A proline in one of the target's loops is the landmark of this site, with aromatic rings from the starting antibody gathered around it. The target is a bacterial ChrR-like cupin domain-containing protein, and the binder is an antibody Fv. All structures and outcomes described here are predicted by computation, and none has been measured.

Target sequence: MTEEMNLEGVISINWQDVEAEEAAPGITQRVLWQGDNDKRVVVFEFKPGSVYPGLDVHEPGPEQVFVISGVFNDGRNDYKAGNFIHHPVGTSHIPQSKTGCVLLVIFPEG

Starting design: VH: QVQLQQSGPRLVRPSQTLSLTCAISGDSVSKKYLFWNWIRQSPSRGLEWLGYTSYRFRWRNDYAVSVKSRITVNPDTSRNQFTLQLNSVTPEDTALYYCARGNIYVPFDYWGQGTLVTVSS VL: QSALTQPASVSGSPGQSITISCTGTSSDVINIGWVSWYQQHPDKAPKVLLYYVNKRPSGVSSRFSGSKSGNTASLTISGLQAEDQADYHCSSYIRFGHVVFGGGTKLTVL

In silico complex, binder last:
């Protein structure tokens, strides 16, 4: 008997092929994957000078961010491309970018 | 043309539930990235945002901290409307209640006509 | 305990310019620039005049303009007219989707 790979249910998508939807002024999102209970993986793109309107509170679960390109600012700290950020549930920030940025954002628990 | 038409009782007894309805024409309650809000206005507190329902990947609700324990805002897609329920009312809930549509740009771009609700014995 | 403070009243004469202030107790809220302004005539629902500090919806006169400096946003009405006599409310986000209003300003046209 020949062993075969099992790739059932595997999806692959290039985020640049996903149609952007505006999530906030100057900030677009592309949902790459959505699971049960609002778990999801999303690419956020910030135009230069974009600022999230008000506090972004991480509820009901944590939020994880990887900076794909540019510089992400949380209202106090800059994070450059290659940074990974784990936001525990209940933390908050004001996402923004002076130069623009692209973020991979994971909502692992919704 | 988007229009919001409110209905509901104008007198509510203390401890009862205040229930109001906002019917939508010229738009859909389930349209992505719209926010269907309730706001109230009184002489002592001015305008006060209460909460919304919104369809963004799924139905989401959010409420002002001051009323969070007593409020529910629900969409009704079959009737193209949304509702406010405010439990355990007191005379301090007496106000002019508005429904309002918003989007990611403009918090409240269309408003209902207003419903004056009196809470008294 | 409004997070936004407005003067209770202002007055001006026809043809003049007047300014109504909206000052936040937290500079992060006002400094991020999500201030909206609403005009309310007696016995009428509010109507949006400005969003994002200085953006006008279609159909709003260019006589209405907005600005901000520090934790204060301002609505300026130039060429004051009798029909400008109304209440004016500012608002801003505390968190995404959560709005707080100022106490309102009664404008009297003398």
């Amino acid at each position: 008997m020949t062993e075969e790979m099992n790739l059932e249910g595997v999806i692959s998508i290039n985020w640049q092929d996903v149609e952007a939807e505006e999530a906030a002024p100057g900030i677009t999102q592309r949902v790459l994957w959505q699971g049960d209970n609002d778990k999801r993986v999303v690419v956020f793109e910030f135009k230069p000078g974009s600022v999230y309107p008000g506090l972004d509170v991480h509820e009901p679960g944590p939020e994880q961010v990887f900076v794909i390109s540019g510089v992400f600012n949380d209202g106090r700290n800059d994070y450059k491309a290659g940074n990974f950020i784990h936001h525990p549930v209940g933390t908050s920030h004001i996402p923004q970018s002076k130069t623009g940025c692209v973020l991979l954002v994971i909502f692992p628990e919704g | 043309q988007v229009q919001l038409q409110q209905s509901g009782p104008r007198l509510v007894r203390p401890s009862q539930t205040l229930s109001l309805t906002c019917a939508i024409s010229g738009d859909s309650v389930s349209k992505k990235y719209l926010f269907w809000n309730w706001i109230r206005q009184s002489p002592s507190r001015g305008l006060e945002w209460l909460g919304y329902t919104s369809y963004r990947f799924r139905w989401r609700n959010d409420y002002a901290v001051s009323v969070k324990s007593r409020i529910t805002v629900n969409p009704d897609t079959s009737r193209n409307q949304f509702t406010l329920q405010l439990n355990s009312v007191t005379p301090e809930d007496t106000a002019l209640y508005y429904c309002a549509r918003g989007n990611i740009y403009v918090p409240f771009d269309y408003w209902g006509q207003g419903t004056l609700v009196t809470v008294s014995s | 305990q409004s997070a936004l403070t407005q003067p209770a009243s202002v007055s001006g004469s026809p043809g003049q310019s007047i300014t109504i202030s909206c000052t936040g107790t937290s500079s992060d809220v006002i400094n991020i620039g999500w201030v909206s302004w609403y005009q309310q005539h007696p016995d009428k629902a509010p109507k949006v005049l400005l969003y994002y500090v200085n953006k006008r919806p279609s159909g709003v006169s260019s006589r209405f303009s907005g600005s901000k400096s520090g934790n204060t946003a301002s609505l300026t009405i130039s060429g004051l007219q009798a029909e400008d006599q109304a209440d004016y409310h500012c608002s801003s986000y505390i968190r995404f989707g959560h709005v707080v209003f100022g106490g309102g300003t009664k404008l009297t046209v003398l």

Numbering runs sequentially along each chain and follows no antibody scheme. Binder residues carry the label VH or VL. At the start, VL covers the target loop around that proline, Pro53, while VH meets the target's Glu21 to Pro25 stretch, Gln29, Val31 and Asp38. Each round tests a swap against the baseline, the best design so far.

Round 1 tries VH F57H, which ranks lower than the start. In CDR-H2, the phenylalanine rests against target Gln29 and Val31, whereas the histidine variant cannot be placed reliably. Lost nonpolar packing may contribute, but there is no dependable structure to check. The baseline keeps phenylalanine.

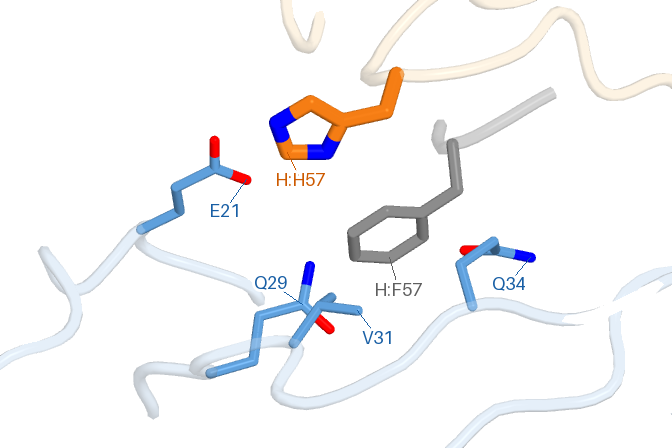
VH F57H is shown with the old side chain in gray, the new one in orange, and target Glu21, Gln29, Val31 and Gln34 in blue. Throughout, dashed lines are the polar contacts of just the one model drawn; the text goes by what most predictions agree on, which may be fewer bonds.

In round 2, VH F108L ranks far higher and becomes the baseline. Neither side chain at this CDR-H3 position keeps steady contact with the target. Elsewhere, VL Phe96 gains packing against target Ala24, and VL Arg95 loses its salt bridge to target Glu59. The benefit is presumably indirect, perhaps a change in how the binding loops settle.

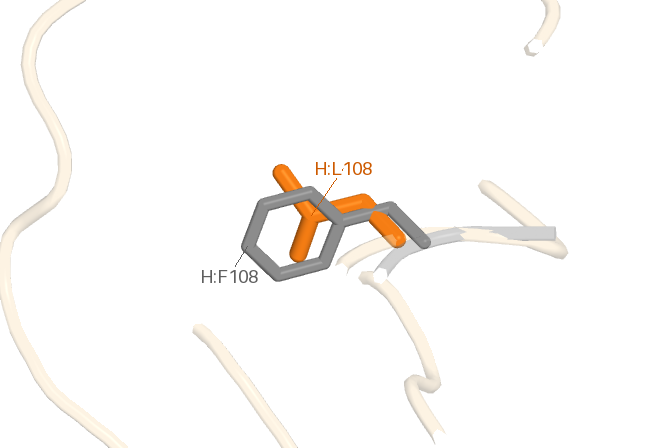
VH F108L is shown with no target residue close enough to draw.

VL Y93W, in round 3, ranks lower. Both tyrosine and tryptophan lie against target Pro53 from CDR-L3, so the larger ring finds no new partner. It may fit less comfortably, though the contacts do not show why. Tyrosine stays.

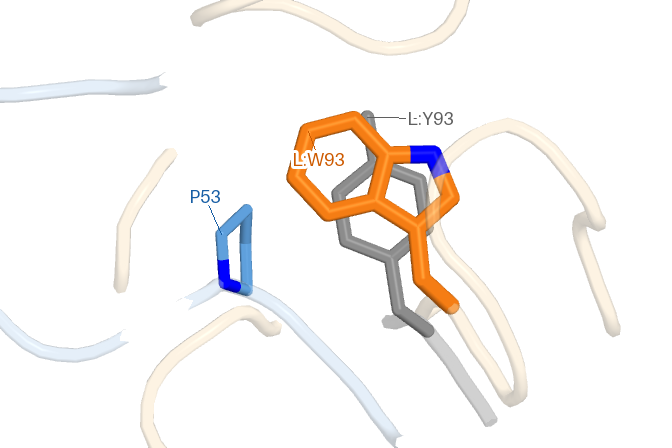
VL Y93W is shown beside target Pro53.

Round 4 brings VH Y33T, and the ranking is about the same. The CDR-H1 tyrosine packs against target Glu21 and Ala23 and hydrogen-bonds to Gln29, while threonine only grazes target Glu21 and Glu22. The ring's contacts therefore seem dispensable, but a tie leaves the baseline unchanged.

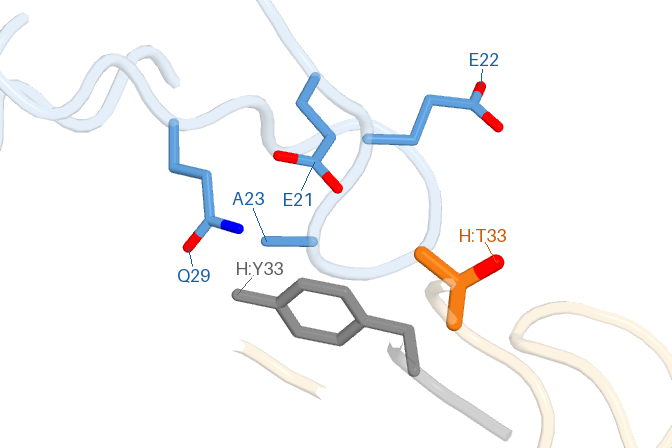
VH Y33T is shown with target Glu21, Glu22, Ala23 and Gln29.

With VL R95V, round 5 ranks far lower. The CDR-L3 arginine lies along target Leu55 and Val57, of which valine reaches only Val57. Next door, VL Phe96 loses target Ala24, and its backbone hydrogen bond moves from target Pro53 to Leu55. Arginine is retained, and its long side chain appears both to supply packing and to position the loop.

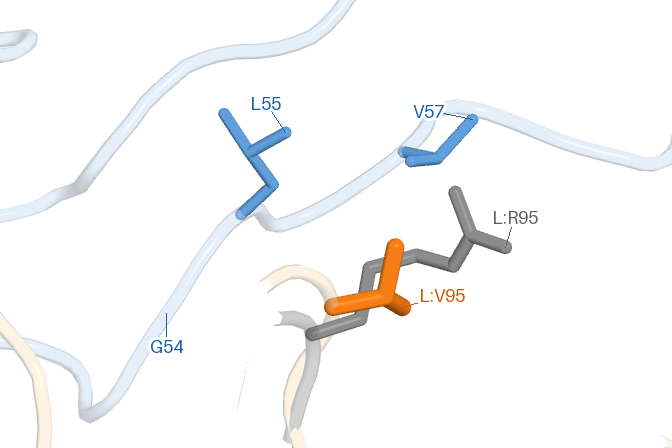
VL R95V is shown with target Gly54, Leu55 and Val57.

Round 6 tests VH Y33G, which ranks about level with the baseline. Glycine holds none of the tyrosine's contacts, while VH Arg56 gains a hydrogen bond to the backbone of target Glu22. That bond may offset the loss. The swap is not carried forward.

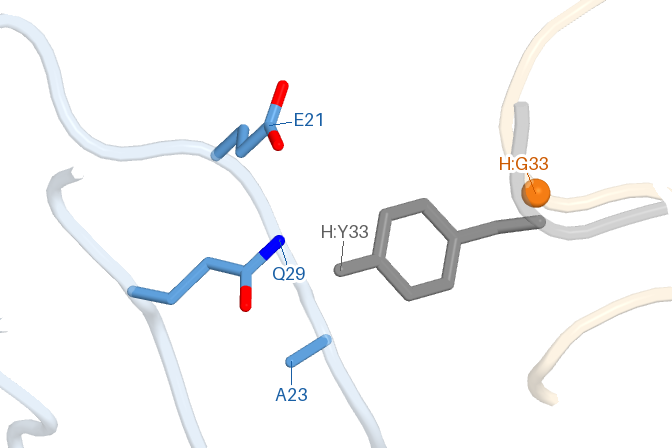
VH Y33G is shown with target Glu21, Ala23 and Gln29.

In round 7, VL I94E leaves the ranking essentially unchanged. This CDR-L3 residue forms a backbone-to-backbone hydrogen bond with target Leu55, which glutamate preserves. VL Arg95 also regains its salt bridge to target Glu59, with no evident net benefit. Isoleucine remains.

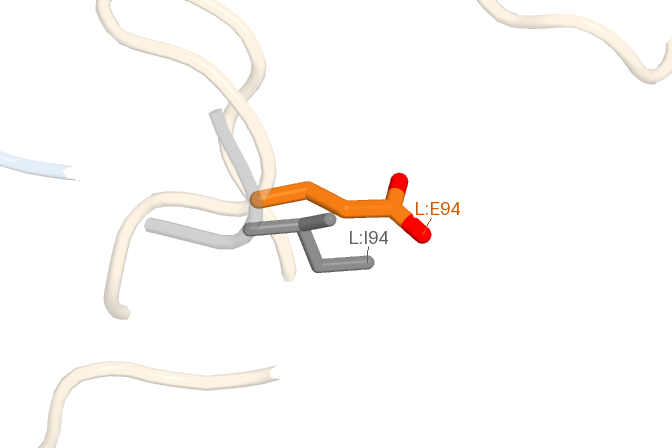
VL I94E is shown with no target residue within drawing range.

VH Y33N ranks about the same as the baseline in round 8. Asparagine trades the tyrosine's packing and its bond to target Gln29 for a hydrogen bond to the backbone of target Glu22. Tyrosine is kept, although threonine, glycine and asparagine together suggest a tolerant position.

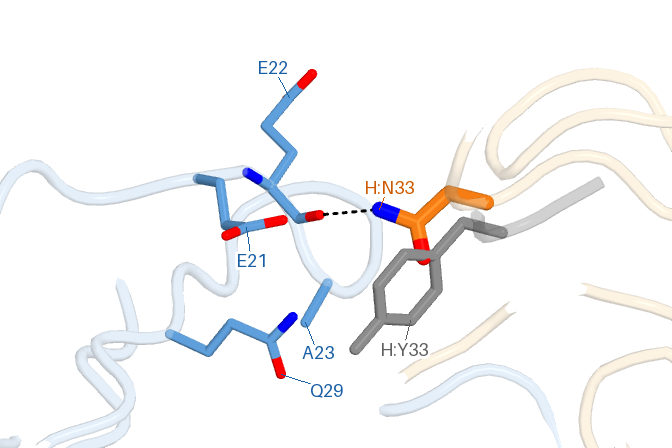
VH Y33N is shown with target Glu21, Glu22, Ala23 and Gln29.

Round 9 introduces VH I104R, and the design ranks far lower. From CDR-H3, isoleucine packs against target Glu22 and Ala24. Arginine touches target Glu22 and Ala23 and bonds to the Glu22 backbone, but gives up Ala24. A compact nonpolar side chain probably suits this alanine patch better than a long charged one, even with acidic residues nearby. Isoleucine stays.

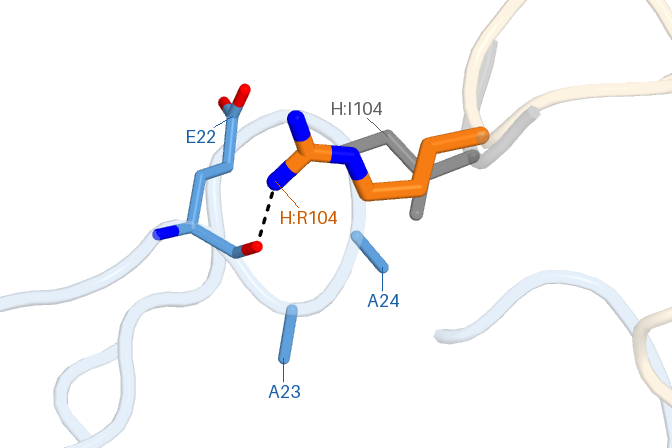
VH I104R is shown with target Glu22, Ala23 and Ala24.

For VH R58K in round 10, the ranking holds steady. Like arginine, lysine at this CDR-H2 position lies against target Asp38 and forms a salt bridge with it. Either positive group seems to serve, and the baseline keeps arginine.

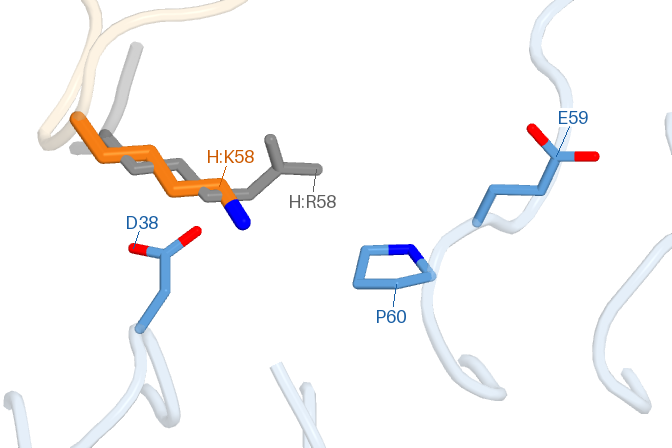
VH R58K is shown with target Asp38, Glu59 and Pro60.

Round 11 tries VL I94T, which ranks far lower and is dropped. Isoleucine bonds through its backbone to target Leu55, but the threonine variant yields no trustworthy binding arrangement. The contacts leave this unexplained. Polarity alone cannot account for it, since glutamate is tolerated, nor can branching near the backbone, which isoleucine shares.

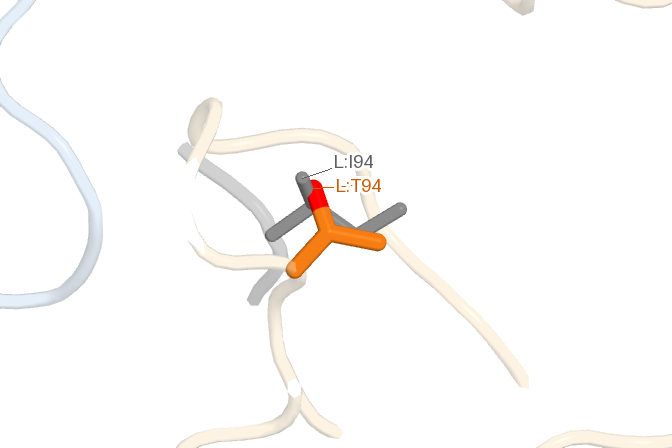
VL I94T is laid onto the baseline's pose, with no target residue close enough to draw.

In round 12, VL F96I ranks far lower. The CDR-L3 phenylalanine touches target Ala24, Tyr52 and Pro53. Isoleucine keeps the latter two and the backbone bond to Pro53 but loses Ala24, and VL Arg95 slips off target Val57. The ring, which is retained, seems to have the reach to join separate stretches of the target.

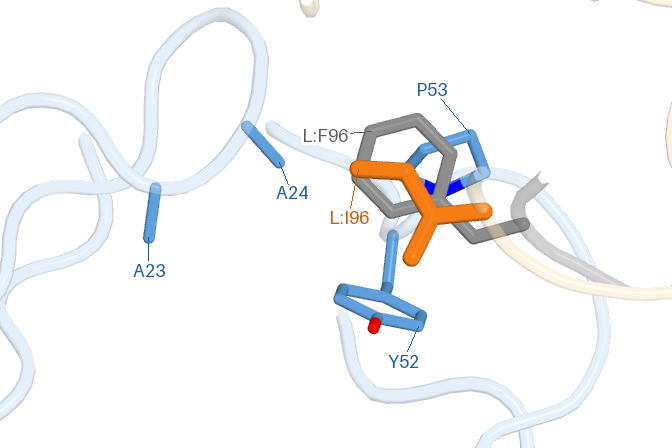
VL F96I is shown with target Ala23, Ala24, Tyr52 and Pro53.

VL W34I comes out roughly even in round 13. The CDR-L1 tryptophan covers target Val51, Tyr52 and Pro53, while isoleucine meets only Pro53. The wider coverage apparently adds little, though tryptophan remains in the baseline.

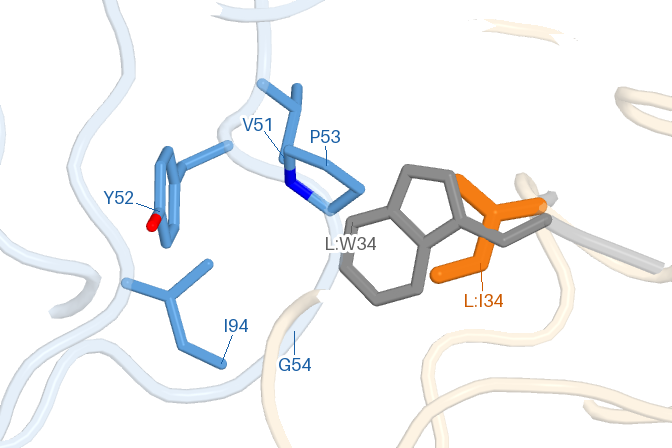
VL W34I is shown with target Val51, Tyr52, Pro53 and Gly54.

Round 14 returns to VH F57H, which now ranks higher and joins the baseline. Phenylalanine here packs against target Gln29, Val31 and Arg40. Histidine keeps the packing with Val31 and Arg40 and hydrogen-bonds to Gln29, so a polar ring plausibly suits this partly polar surface. The only sequence difference from round 1 is VH F108L, which suggests that a swap's value can depend on its background.

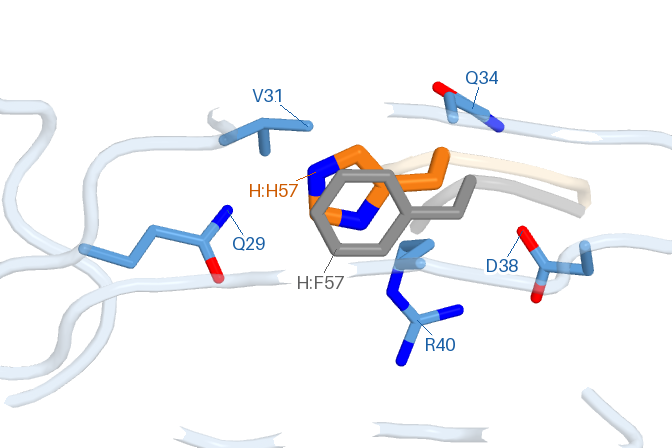
VH F57H is shown with target Gln29, Val31, Gln34, Asp38 and Arg40.

Round 15 tests VL R95G, and it ranks far lower. Glycine removes the side chain that lies along target Leu55 and Val57, and the variant's placement is uncertain. As with valine, lost reach is a likely cause, possibly compounded by a more flexible loop. Arginine stays.

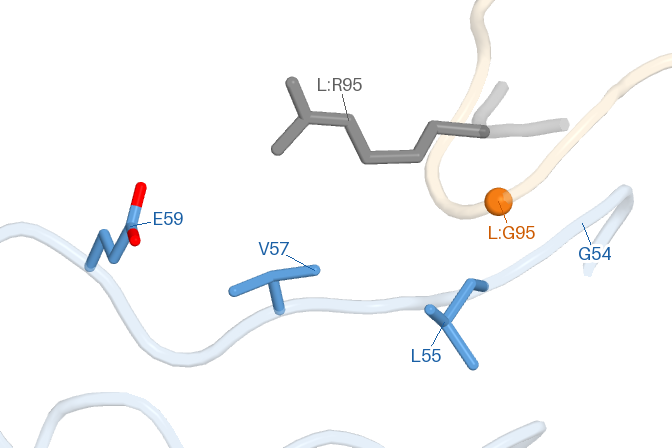
VL R95G is laid onto the baseline's pose beside target Gly54, Leu55, Val57 and Glu59.

With VH R56E, round 16 ranks higher and sets a new baseline. The CDR-H2 arginine hydrogen-bonds to the backbone of target Ala23, whereas glutamate bonds to target Gln29, and VH Ile104 gains packing against Ala23. The shorter side chain may let CDR-H3 settle closer. The nearby target glutamates would argue for arginine, so local fit seems to outweigh simple charge matching.

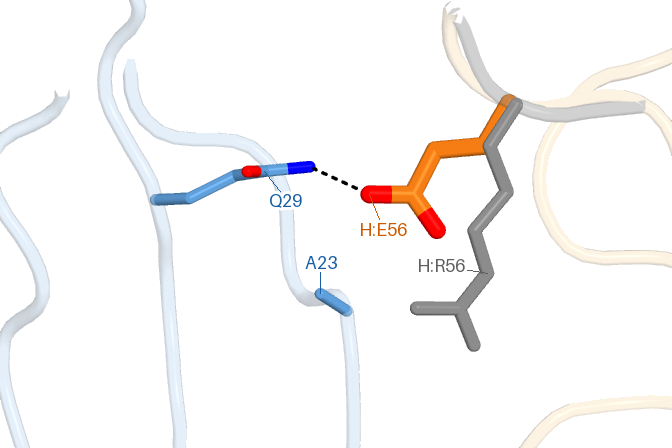
VH R56E is shown with target Ala23 and Gln29.

In round 17, VH Y105E ranks far lower. The CDR-H3 tyrosine hydrogen-bonds to target Glu22 and packs against both Glu22 and Pro25, while the glutamate variant has no reliable modelled position. It probably suffers from losing the ring against proline and from bringing like charges together. Tyrosine is kept.

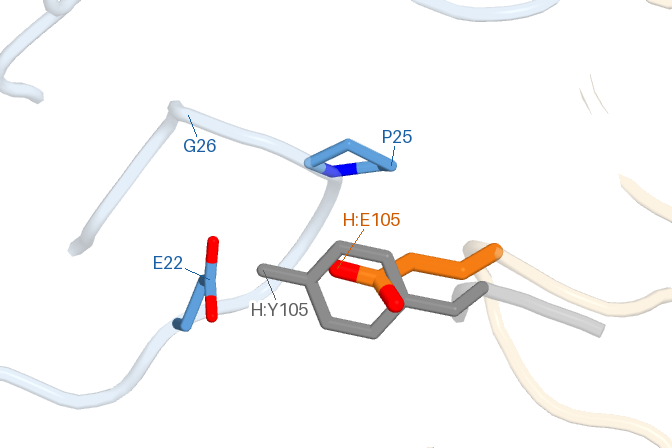
VH Y105E is laid onto the baseline's pose beside target Glu22, Pro25 and Gly26.

The best design overall carries VH R56E/F57H/F108L with VL unchanged. It ranks far higher than the start, and its interface is predicted with confidence.

Final design: VH: QVQLQQSGPRLVRPSQTLSLTCAISGDSVSKKYLFWNWIRQSPSRGLEWLGYTSYEHRWRNDYAVSVKSRITVNPDTSRNQFTLQLNSVTPEDTALYYCARGNIYVPLDYWGQGTLVTVSS VL: QSALTQPASVSGSPGQSITISCTGTSSDVINIGWVSWYQQHPDKAPKVLLYYVNKRPSGVSSRFSGSKSGNTASLTISGLQAEDQADYHCSSYIRFGHVVFGGGTKLTVL

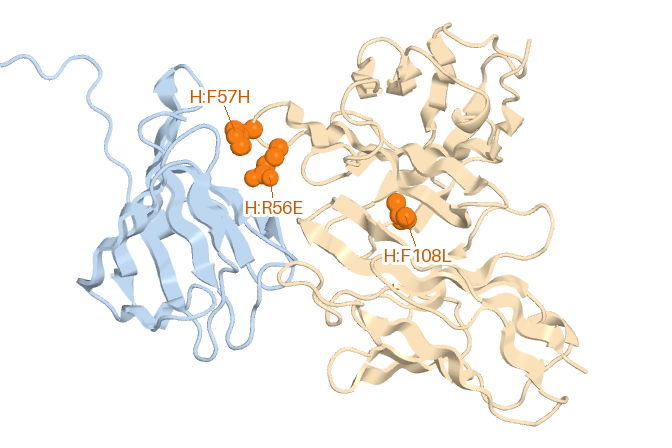
The final complex is shown with the target in pale blue, the binder in pale orange, and side chains that differ from the start as orange spheres.

The predictions favor an interface carried by CDR-H3 and CDR-L3. VH 104 calls for a compact nonpolar side chain against target Glu22 to Ala24, and VH 105 for a tyrosine against target Glu22 and Pro25. Phenylalanine at VL 96 spans target Ala24, Tyr52 and Pro53, and tyrosine is preferred to tryptophan at VL 93. Arginine is favored at VL 95, although its earlier packing with target Leu55 and Val57 is not among the final model's contacts.

Around this core, the predictions favor leucine at VH 108 and, in its company, glutamate at VH 56 and histidine at VH 57. In the final model the glutamate hydrogen-bonds to target Gln29, and the histidine to target Asp38 and Arg40. Either arginine or lysine at VH 58 pairs with target Asp38, and VH 33 and VL 34 accept the smaller residues tried. For predicted binding, the swaps most worth avoiding are arginine at VH 104, glutamate at VH 105, threonine at VL 94, short residues at VL 95 and isoleucine in place of the ring at VL 96.